A binder for this site on aspartyl beta-hydroxylase from Pseudomonadota faced a mixed chemical problem. It had to cover hydrophobic side chains spread over helices, a strand and loops, while accommodating the charged residues and polar backbone among them. Burying a nonpolar surface is generally favorable, whereas burying a polar group carries a cost unless a new partner replaces the water it loses.

Target sequence, possibly a single domain of the enzyme: MTYFPGQTRELAKIDHDAIELLVNELSKQAGLWEKWDALKPNRFGVFNGCVQHVVFKYPVDLSDHRLSMTFPIWHDWQPLIQPLIDQAVCPYGYEQGSVARIMLAKLRSCGSIPLHIDSSQSAEIPHKVHIPLQTARGVVMNFAGKDSSHLAVGRAYEVNNRIEHGATNPTGHDRVHLIFDYFSQAPN

Starting design, a 66-residue minibinder: SYTEEELEEILQELVDENPEVKKRYDRLSKEKMEEFKLFKKLVKNQSGYSKEEVKEMFDIMLDMLN

Here is the predicted structure of the unmutated complex.
């Protein structure tokens, strides 16, 4: 259960060198975003041309966070991404933590994601974690009836996806986040 | 959303239209075929895709599994 009373909470500091390695590798991959965005299983209307994804892991059935497909591209990126995930999830302290979704998300310059709630059980049950990789001042996450929040590079955040949320990027720079859904496999 | 039968028809059309895609599909090891079957199930559980979008998804996945 990912219940907490706020909009976001900081989980951990993330090693800037590890972030830089991932960002540098992303910058070398011409056409990466266009190719892998075509494969994404999450073509929701709220992303209407403003968001591209690279999906590494995704639930086969949206009602079941415990059964996910690992996409072939994950094996190439796991060495750069897994250390960030490991740093971010330490505060949860689960003996058997697991991940339902792993993706990179680019919110383009001057783009936005309208307020929405992720409507599947596989999105509601795990913790939704964001690790900003590239961002700029002025990029915010929005929550219905609440103050907006800027998520800074060098930290991991849990985002409350049980309330209406969105994002606005009014800047001239793309925002790139690593996003993953984390849960405990152990029933107790 | 597509039925399992509709997805098989879309896959067959893609393979019939593209000899290189057919080669990649026919070359799949048993392990890779099981991964592709899992991907088809993932696509079946989604909605809002055109037939051409599904063909593109299958093409990309078959490329990656080879």
């Amino acid at each position: 259960m990912t219940y907490f009373p706020g909009q976001t909470r900081e989980l951990a500091k993330i090693d800037h060198d590890a972030i830089e390695l991932l960002v540098n590798e992303l910058s070398k991959q011409a056409g990466l975003w266009e190719k892998w965005d075509a494969l994404k299983p999450n073509r929701f209307g709220v992303f209407n041309g403003c968001v591209q994804h690279v999906v590494f892991k995704y639930p086969v059935d949206l009602s079941d966070h415990r059964l996910s497909m690992t996409f072939p591209i994950w094996h190439d990126w796991q060495p750069l991404i897994q250390p960030l995930i490991d740093q971010a999830v330490c505060p949860y302290g689960y003996e058997q933590g697991s991940v339902a979704r792993i993706m990179l998300a680019k919110l383009r310059s001057c783009g936005s994601i309208p307020l929405h709630i992720d409507s599947s059980q596989s999105a509601e049950i795990p913790h939704k974690v964001h690790i900003p990789l590239q961002t700029a001042r002025g990029v915010v996450m929005n929550f219905a009836g609440k103050d907006s929040s800027h998520l800074a590079v060098g930290r991991a955040y849990e985002v409350n996806n049980r309330i209406e949320h969105g994002a606005t990027n009014p800047t001239g720079h793309d925002r790139v986040h690593l996003i993953f859904d984390y849960f405990s496999q152990a029933p107790n | 959303s597509y039925t399992e039968e509709e997805l098989e028809e879309i896959l067959q059309e893609l393979v019939d239209e593209n000899p290189e895609v057919k080669k990649r599909y026919d070359r799949l090891s048993k392990e890779k075929m099981e991964e592709f079957k899992l991907f088809k199930k993932l696509v079946k559980n989604q909605s809002g895709y055109s037939k051409e979008e599904v063909k593109e998804m299958f093409d990309i996945m078959l490329d990656m599994l080879n």

All structures and binding effects described here were predicted by computation, not measured in a laboratory. Each variant was made from, and compared with, the best design so far, called the working design.

## Variant 1: Met61→Leu

Met61→Leu, in the binder's fourth helix, came out behind in the prediction. Methionine had rested against target Leu39, Met69, Phe71 and Pro72, whereas leucine reached only Met69 and Pro72. Several contacts made by the binder's third helix also disappeared. Both side chains are hydrophobic, so the likely difference was shape: leucine is shorter and branched, and less able to extend across a broad patch.

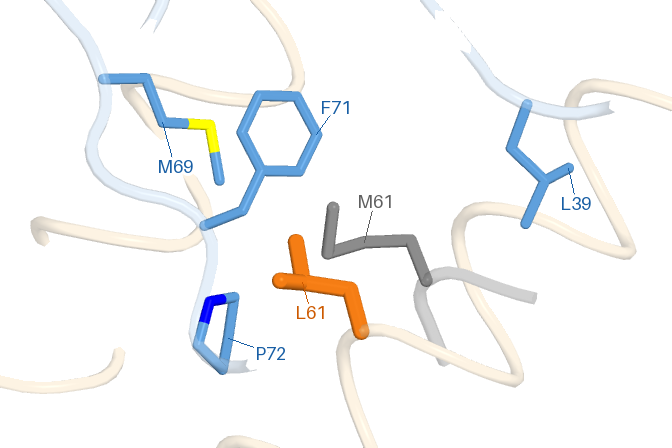
Met61→Leu, with the old side chain in gray, the new one in orange, and target Leu39, Met69, Phe71 and Pro72 in blue. Only one of the repeated predictions is pictured each time, with dashes for its possible hydrogen bonds; the text counts only contacts that most of the models share.

## Variant 2: Leu42→Ala

With Leu42→Ala, the design came out far behind in the prediction. From the third helix, leucine had touched target Pro41, Tyr58, Val60, Met69 and Phe71. The variant could not be placed reliably on the target, so its contacts were unknown. Alanine's methyl group was probably too small to cover this hydrophobic surface.

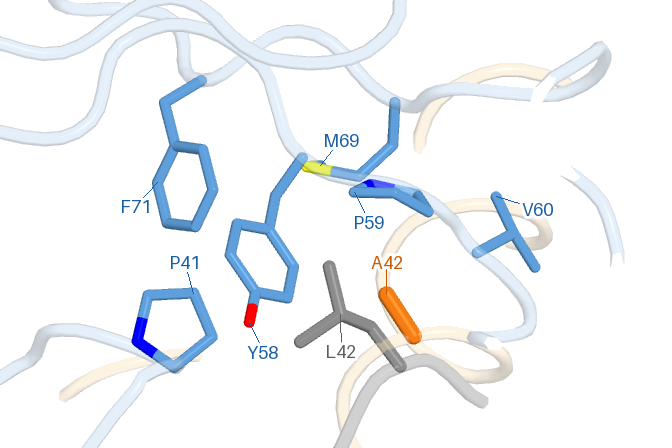
Leu42→Ala beside target Pro41, Tyr58, Val60, Met69 and Phe71.

## Variant 3: Leu42→Val/Glu53→Gln

The pair Leu42→Val/Glu53→Gln came out ahead in the prediction and became the working design. Valine kept target Pro41, Val60 and Met69 but no longer reached Tyr58 or Phe71. In the fourth helix, glutamine still lay against target Arg43, without the salt bridge that glutamate had formed. Binder Leu65 also lost touch with target Pro72.

These losses did not explain the improvement, and this comparison alone could not assign it to either mutation.

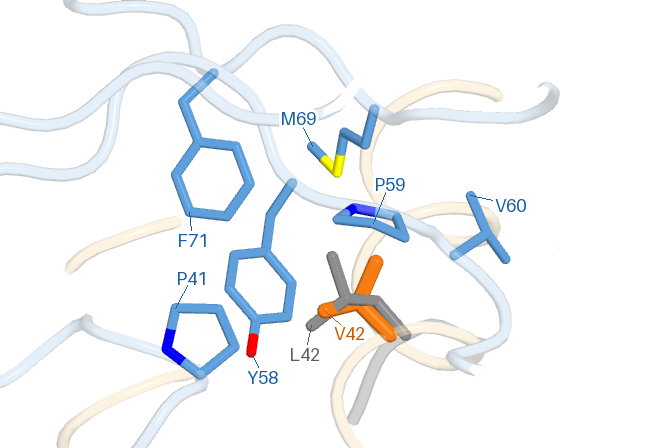
Leu42→Val with target Pro41, Tyr58, Val60, Met69 and Phe71.

## Variant 4: Asn45→Met

Asn45→Met, in the third helix, came out behind in the prediction. Asparagine had formed a hydrogen bond to the backbone of target Val60. Methionine exchanged it for packing against target Tyr58, Val60, Asp61 and Leu62, while binder Lys41 lost target Val60 and binder Tyr49 lost target Pro41. A well-placed hydrogen bond, with its neighbors undisturbed, was apparently worth more than the added surface contact.

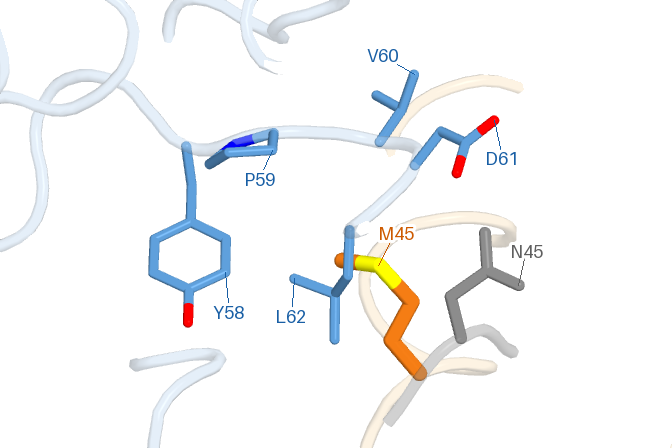
Asn45→Met near target Tyr58, Val60, Asp61 and Leu62.

## Variant 5: Glu56→Ile

The prediction put Glu56→Ile behind the working design. Glutamate, in the fourth helix, had leaned on target Ala38, which isoleucine only grazed. Besides weakening that contact, the mutation removed a negative charge from a region near target Lys35. That charge may have been useful, although glutamate had shown no salt bridge.

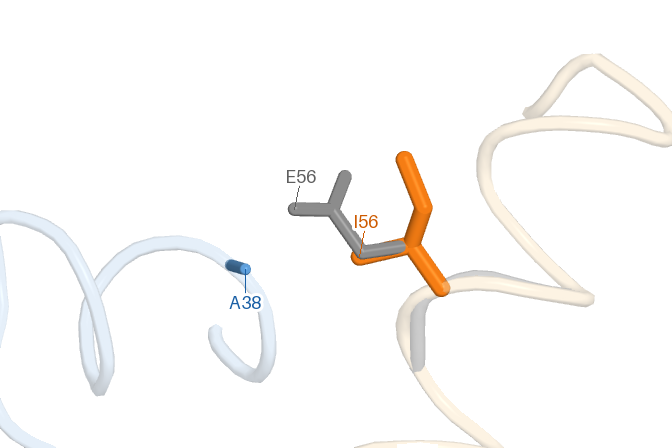
Glu56→Ile next to target Ala38.

## Variant 6: Phe39→Ser

Phe39→Ser came out far behind in the prediction. The aromatic ring, projecting from the third helix, had covered target Leu39, Met69 and Phe71, and serine retained only Met69. The binder shifted, and its loop residues Gly48 and Tyr49 found new hydrogen bonds. These evidently could not compensate for placing a small polar group where a large nonpolar one had been.

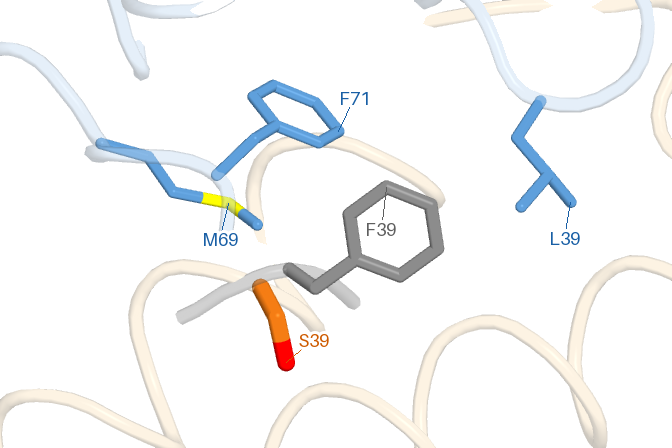
Phe39→Ser with target Leu39, Met69 and Phe71.

## Variant 7: Met57→Asp

The variant carrying Met57→Asp, in the fourth helix, fell far behind in the prediction. Aspartate touched target Leu39, as methionine had, and even added a salt bridge to target Arg43. Elsewhere, binder Leu38 lost target Val60 and binder Glu56 lost target Ala38. Stripping water from a carboxylate beside a leucine plausibly cost more than the salt bridge returned.

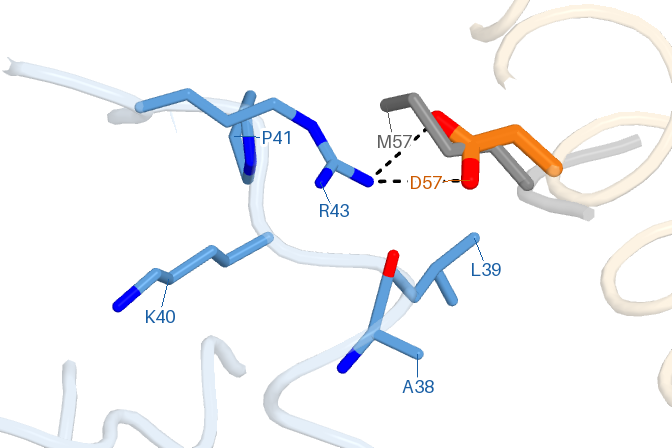
Met57→Asp among target Ala38, Leu39, Lys40, Pro41 and Arg43.

## Variant 8: Phe39→Ile/Met57→Lys

Together, Phe39→Ile/Met57→Lys came out far behind in the prediction. Both original side chains had contacted target Leu39, with phenylalanine also reaching target Met69 and Phe71. No trustworthy arrangement of the new complex emerged. Losing the ring, bringing a charge to a hydrophobic surface, or both could have been responsible.

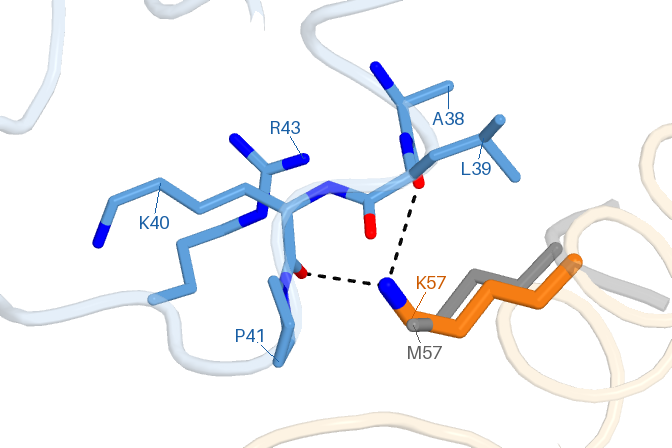
Met57→Lys with target Ala38, Leu39, Lys40, Pro41 and Arg43.

## Variant 9: Val42→Leu

Val42→Leu, which restored the starting residue while retaining binder Gln53, came out behind in the prediction. Leucine kept valine's contacts with target Pro41, Val60 and Met69 and added Phe71, so the contacts offered no clear explanation.

This variant did isolate binder position 42, showing that valine was preferred in its own right. Taken with the alanine result, it suggested that a hydrophobic side chain of intermediate size fitted best.

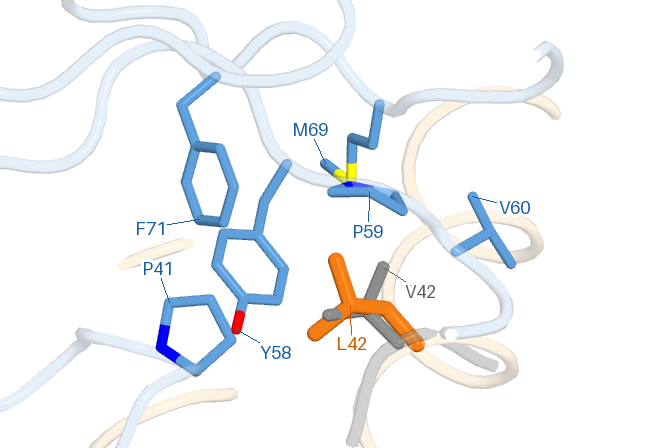
Val42→Leu beside target Pro41, Val60, Met69 and Phe71.

## Variant 10: Glu56→Arg

Glu56→Arg left the design behind in the prediction. Arginine preserved the contact with target Ala38, but binder Tyr49 lost its hydrogen bond to the backbone of target Pro41 and its packing against target Arg43. Touching Ala38 was therefore not sufficient. Isoleucine and arginine both removed the negative charge, which supported the inference that an acid suited this position.

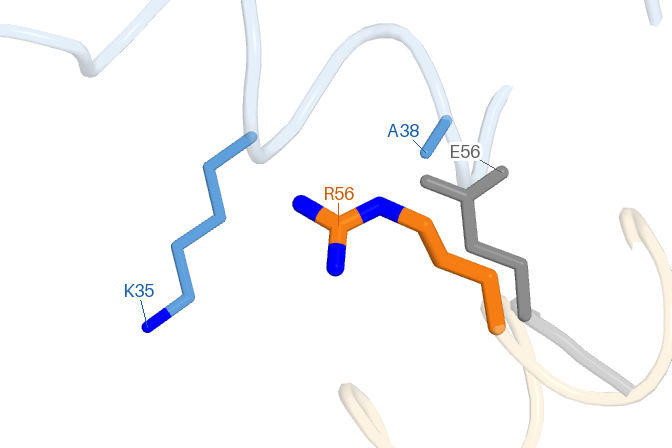
Glu56→Arg near target Lys35 and Ala38.

## Variant 11: Asn45→Arg/Gln53→Tyr

In the prediction, Asn45→Arg/Gln53→Tyr came out far behind. Asparagine had bonded to the backbone of target Val60, and glutamine had lain against target Arg43. The variant's placement was too uncertain to show what replaced these contacts. Either of the bulkier side chains might have crowded the interface.

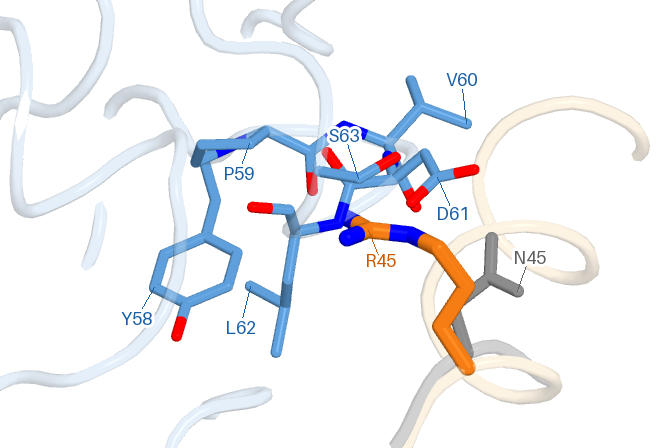
Asn45→Arg, with the variant laid onto the earlier design's pose, near target Tyr58, Val60, Asp61 and Leu62.

## Variant 12: Gln46→Gly

Gln46→Gly came out ahead in the prediction and was carried forward. Glutamine, in the loop between the third and fourth helices, had rested on target Pro41, whereas glycine only brushed Pro41 and Asn42. Binder Tyr49 lost its hydrogen bond to the backbone of target Lys40, but binder Ser47 gained a backbone-to-backbone hydrogen bond with target Arg43.

Glycine permits backbone angles that other residues disfavor, and it may have let the two loops align more closely. On that reading, the mutation helped through its neighbor.

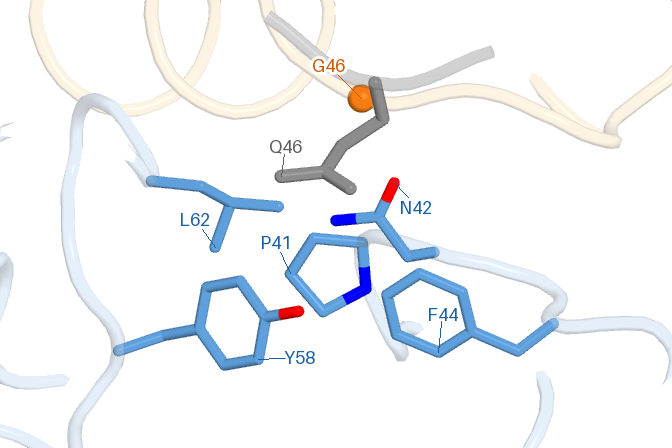
Gln46→Gly with target Pro41, Asn42, Phe44, Tyr58 and Leu62.

## Variant 13: Ser47→Asp/Gln53→Asn

The combination Ser47→Asp/Gln53→Asn came out behind in the prediction. Serine had hydrogen-bonded to target Asn42 and the backbone of Arg43, and aspartate made a rearranged set of bonds along target Pro41, Asn42 and Arg43. Glutamine had by now only skimmed target Arg43, while asparagine settled against target Leu39.

The binder shifted, so that its Leu38 lost target Val60 and Met69 and its Phe39 lost target Leu39. The new contacts may have come at the expense of hydrophobic packing, though neither mutation could be singled out.

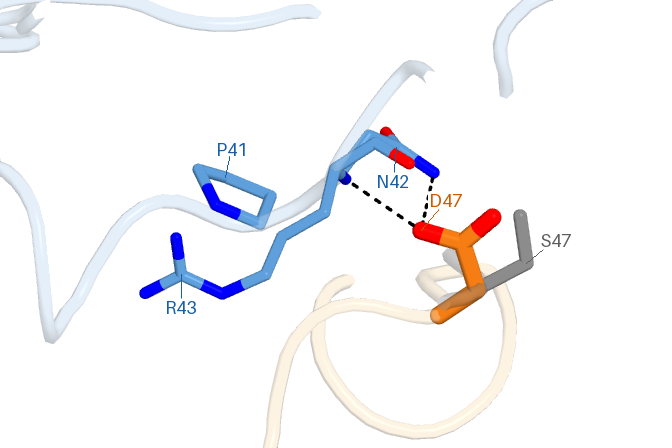
Ser47→Asp alongside target Pro41, Asn42 and Arg43.

## Variant 14: Tyr49→His

With Tyr49→His, in the same binder loop, the variant came out ahead in the prediction and became the working design. Tyrosine had lain against target Pro41 and Arg43. Histidine kept both, added Asn42 and formed a hydrogen bond to the backbone of target Lys40. Binder Gln53 regained target Arg43, although binder Lys41 and Met61 lost target Val60 and Leu39, respectively. The smaller ring, whose nitrogens can form hydrogen bonds, seemed a closer match to this polar stretch.

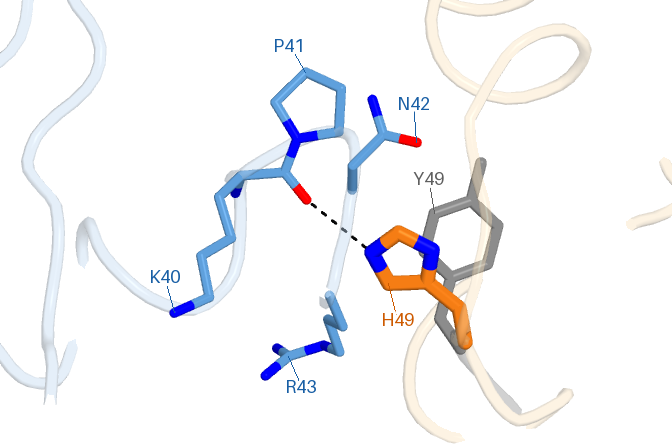
Tyr49→His beside target Lys40, Pro41, Asn42 and Arg43.

## Variant 15: Gly48→Ser/Met57→Arg

Gly48→Ser/Met57→Arg came out far behind in the prediction. In the binder loop, glycine had lightly touched target Arg43, and serine found no consistent partner. Arginine kept methionine's contact with target Leu39 and bonded to the backbone of Lys40, but brought its positive charge close to target Arg43. The hydrogen bonds of binder Ser47 and His49 were also rearranged. Charge repulsion was a plausible cause, as was the loss of a flexible glycine.

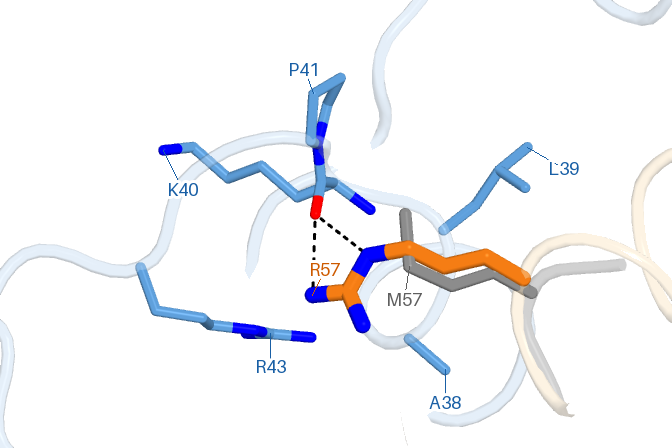
Met57→Arg near target Leu39, Lys40 and Arg43.

## Variant 16: Glu56→Lys/Met57→Leu

The prediction placed Glu56→Lys/Met57→Leu far behind. The new side chains still touched target Ala38 and Leu39, respectively. Binder Ser47 lost a backbone hydrogen bond with target Pro41, while binder Lys41 and Met61 regained contacts. Such modest changes did not explain so large a setback. The charge reversal and the exchange of a flexible chain for a branched one may each have contributed.

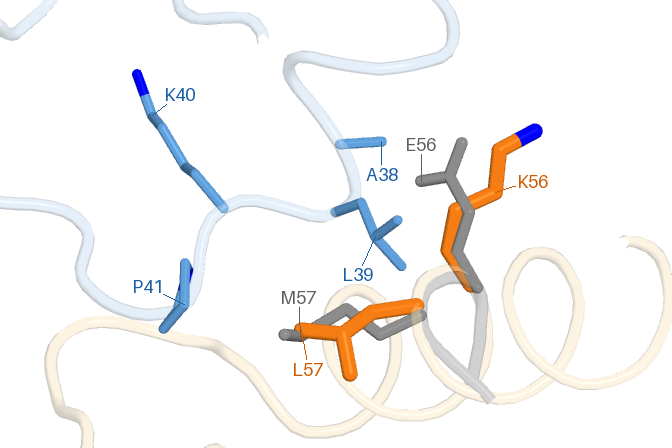
Glu56→Lys/Met57→Leu with target Ala38, Leu39, Lys40 and Pro41.

## What the predictions favored

The best design was variant 14, which carried Leu42→Val/Gln46→Gly/Tyr49→His/Glu53→Gln. It came out far ahead of the starting design in the prediction, with a confidently modelled interface.

Final sequence: SYTEEELEEILQELVDENPEVKKRYDRLSKEKMEEFKLFKKVVKNGSGHSKEQVKEMFDIMLDMLN

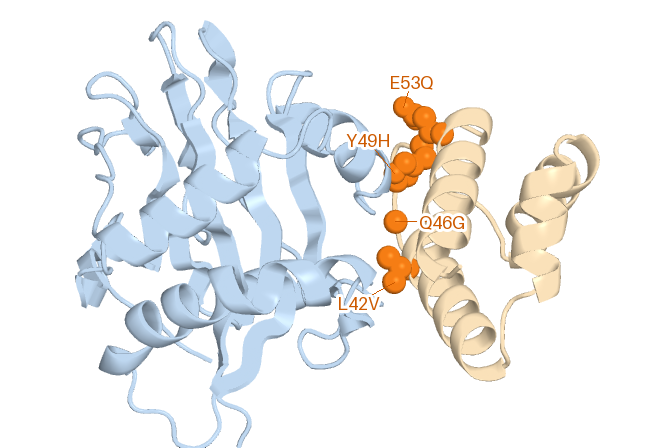
The final complex, with the target in pale blue, the binder in pale orange and the side chains that differ from the start as orange spheres.

The predictions favored a hydrophobic face built from two helices. Binder Leu38, Phe39 and Val42 covered the region around target Val60, Met69 and Phe71, while binder Met57, Ile60, Met61 and Met64 covered that around target Trp36, Leu39 and Pro72. Among the residues tried, the preferences were a large aromatic at binder position 39, a compact valine at 42 and flexible methionines at 57 and 61. Positions 38, 60 and 64 were never varied.

Against the target loop from Lys40 to Arg43, the predictions favored a binder loop able to hydrogen-bond with backbone, with glycine at 46, serine at 47 and histidine at 49. They also favored keeping binder Asn45, bonded to the backbone of target Val60, and the acidic binder Glu56. Neutral glutamine was accepted at 53, though its own benefit was not established.

The changes to avoid were sharply shrinking binder positions 39 or 42, placing a charge at 57, making 56 positive or hydrophobic, and trading the hydrogen bond at 45 for bulk. An extra contact or salt bridge did not by itself improve predicted binding.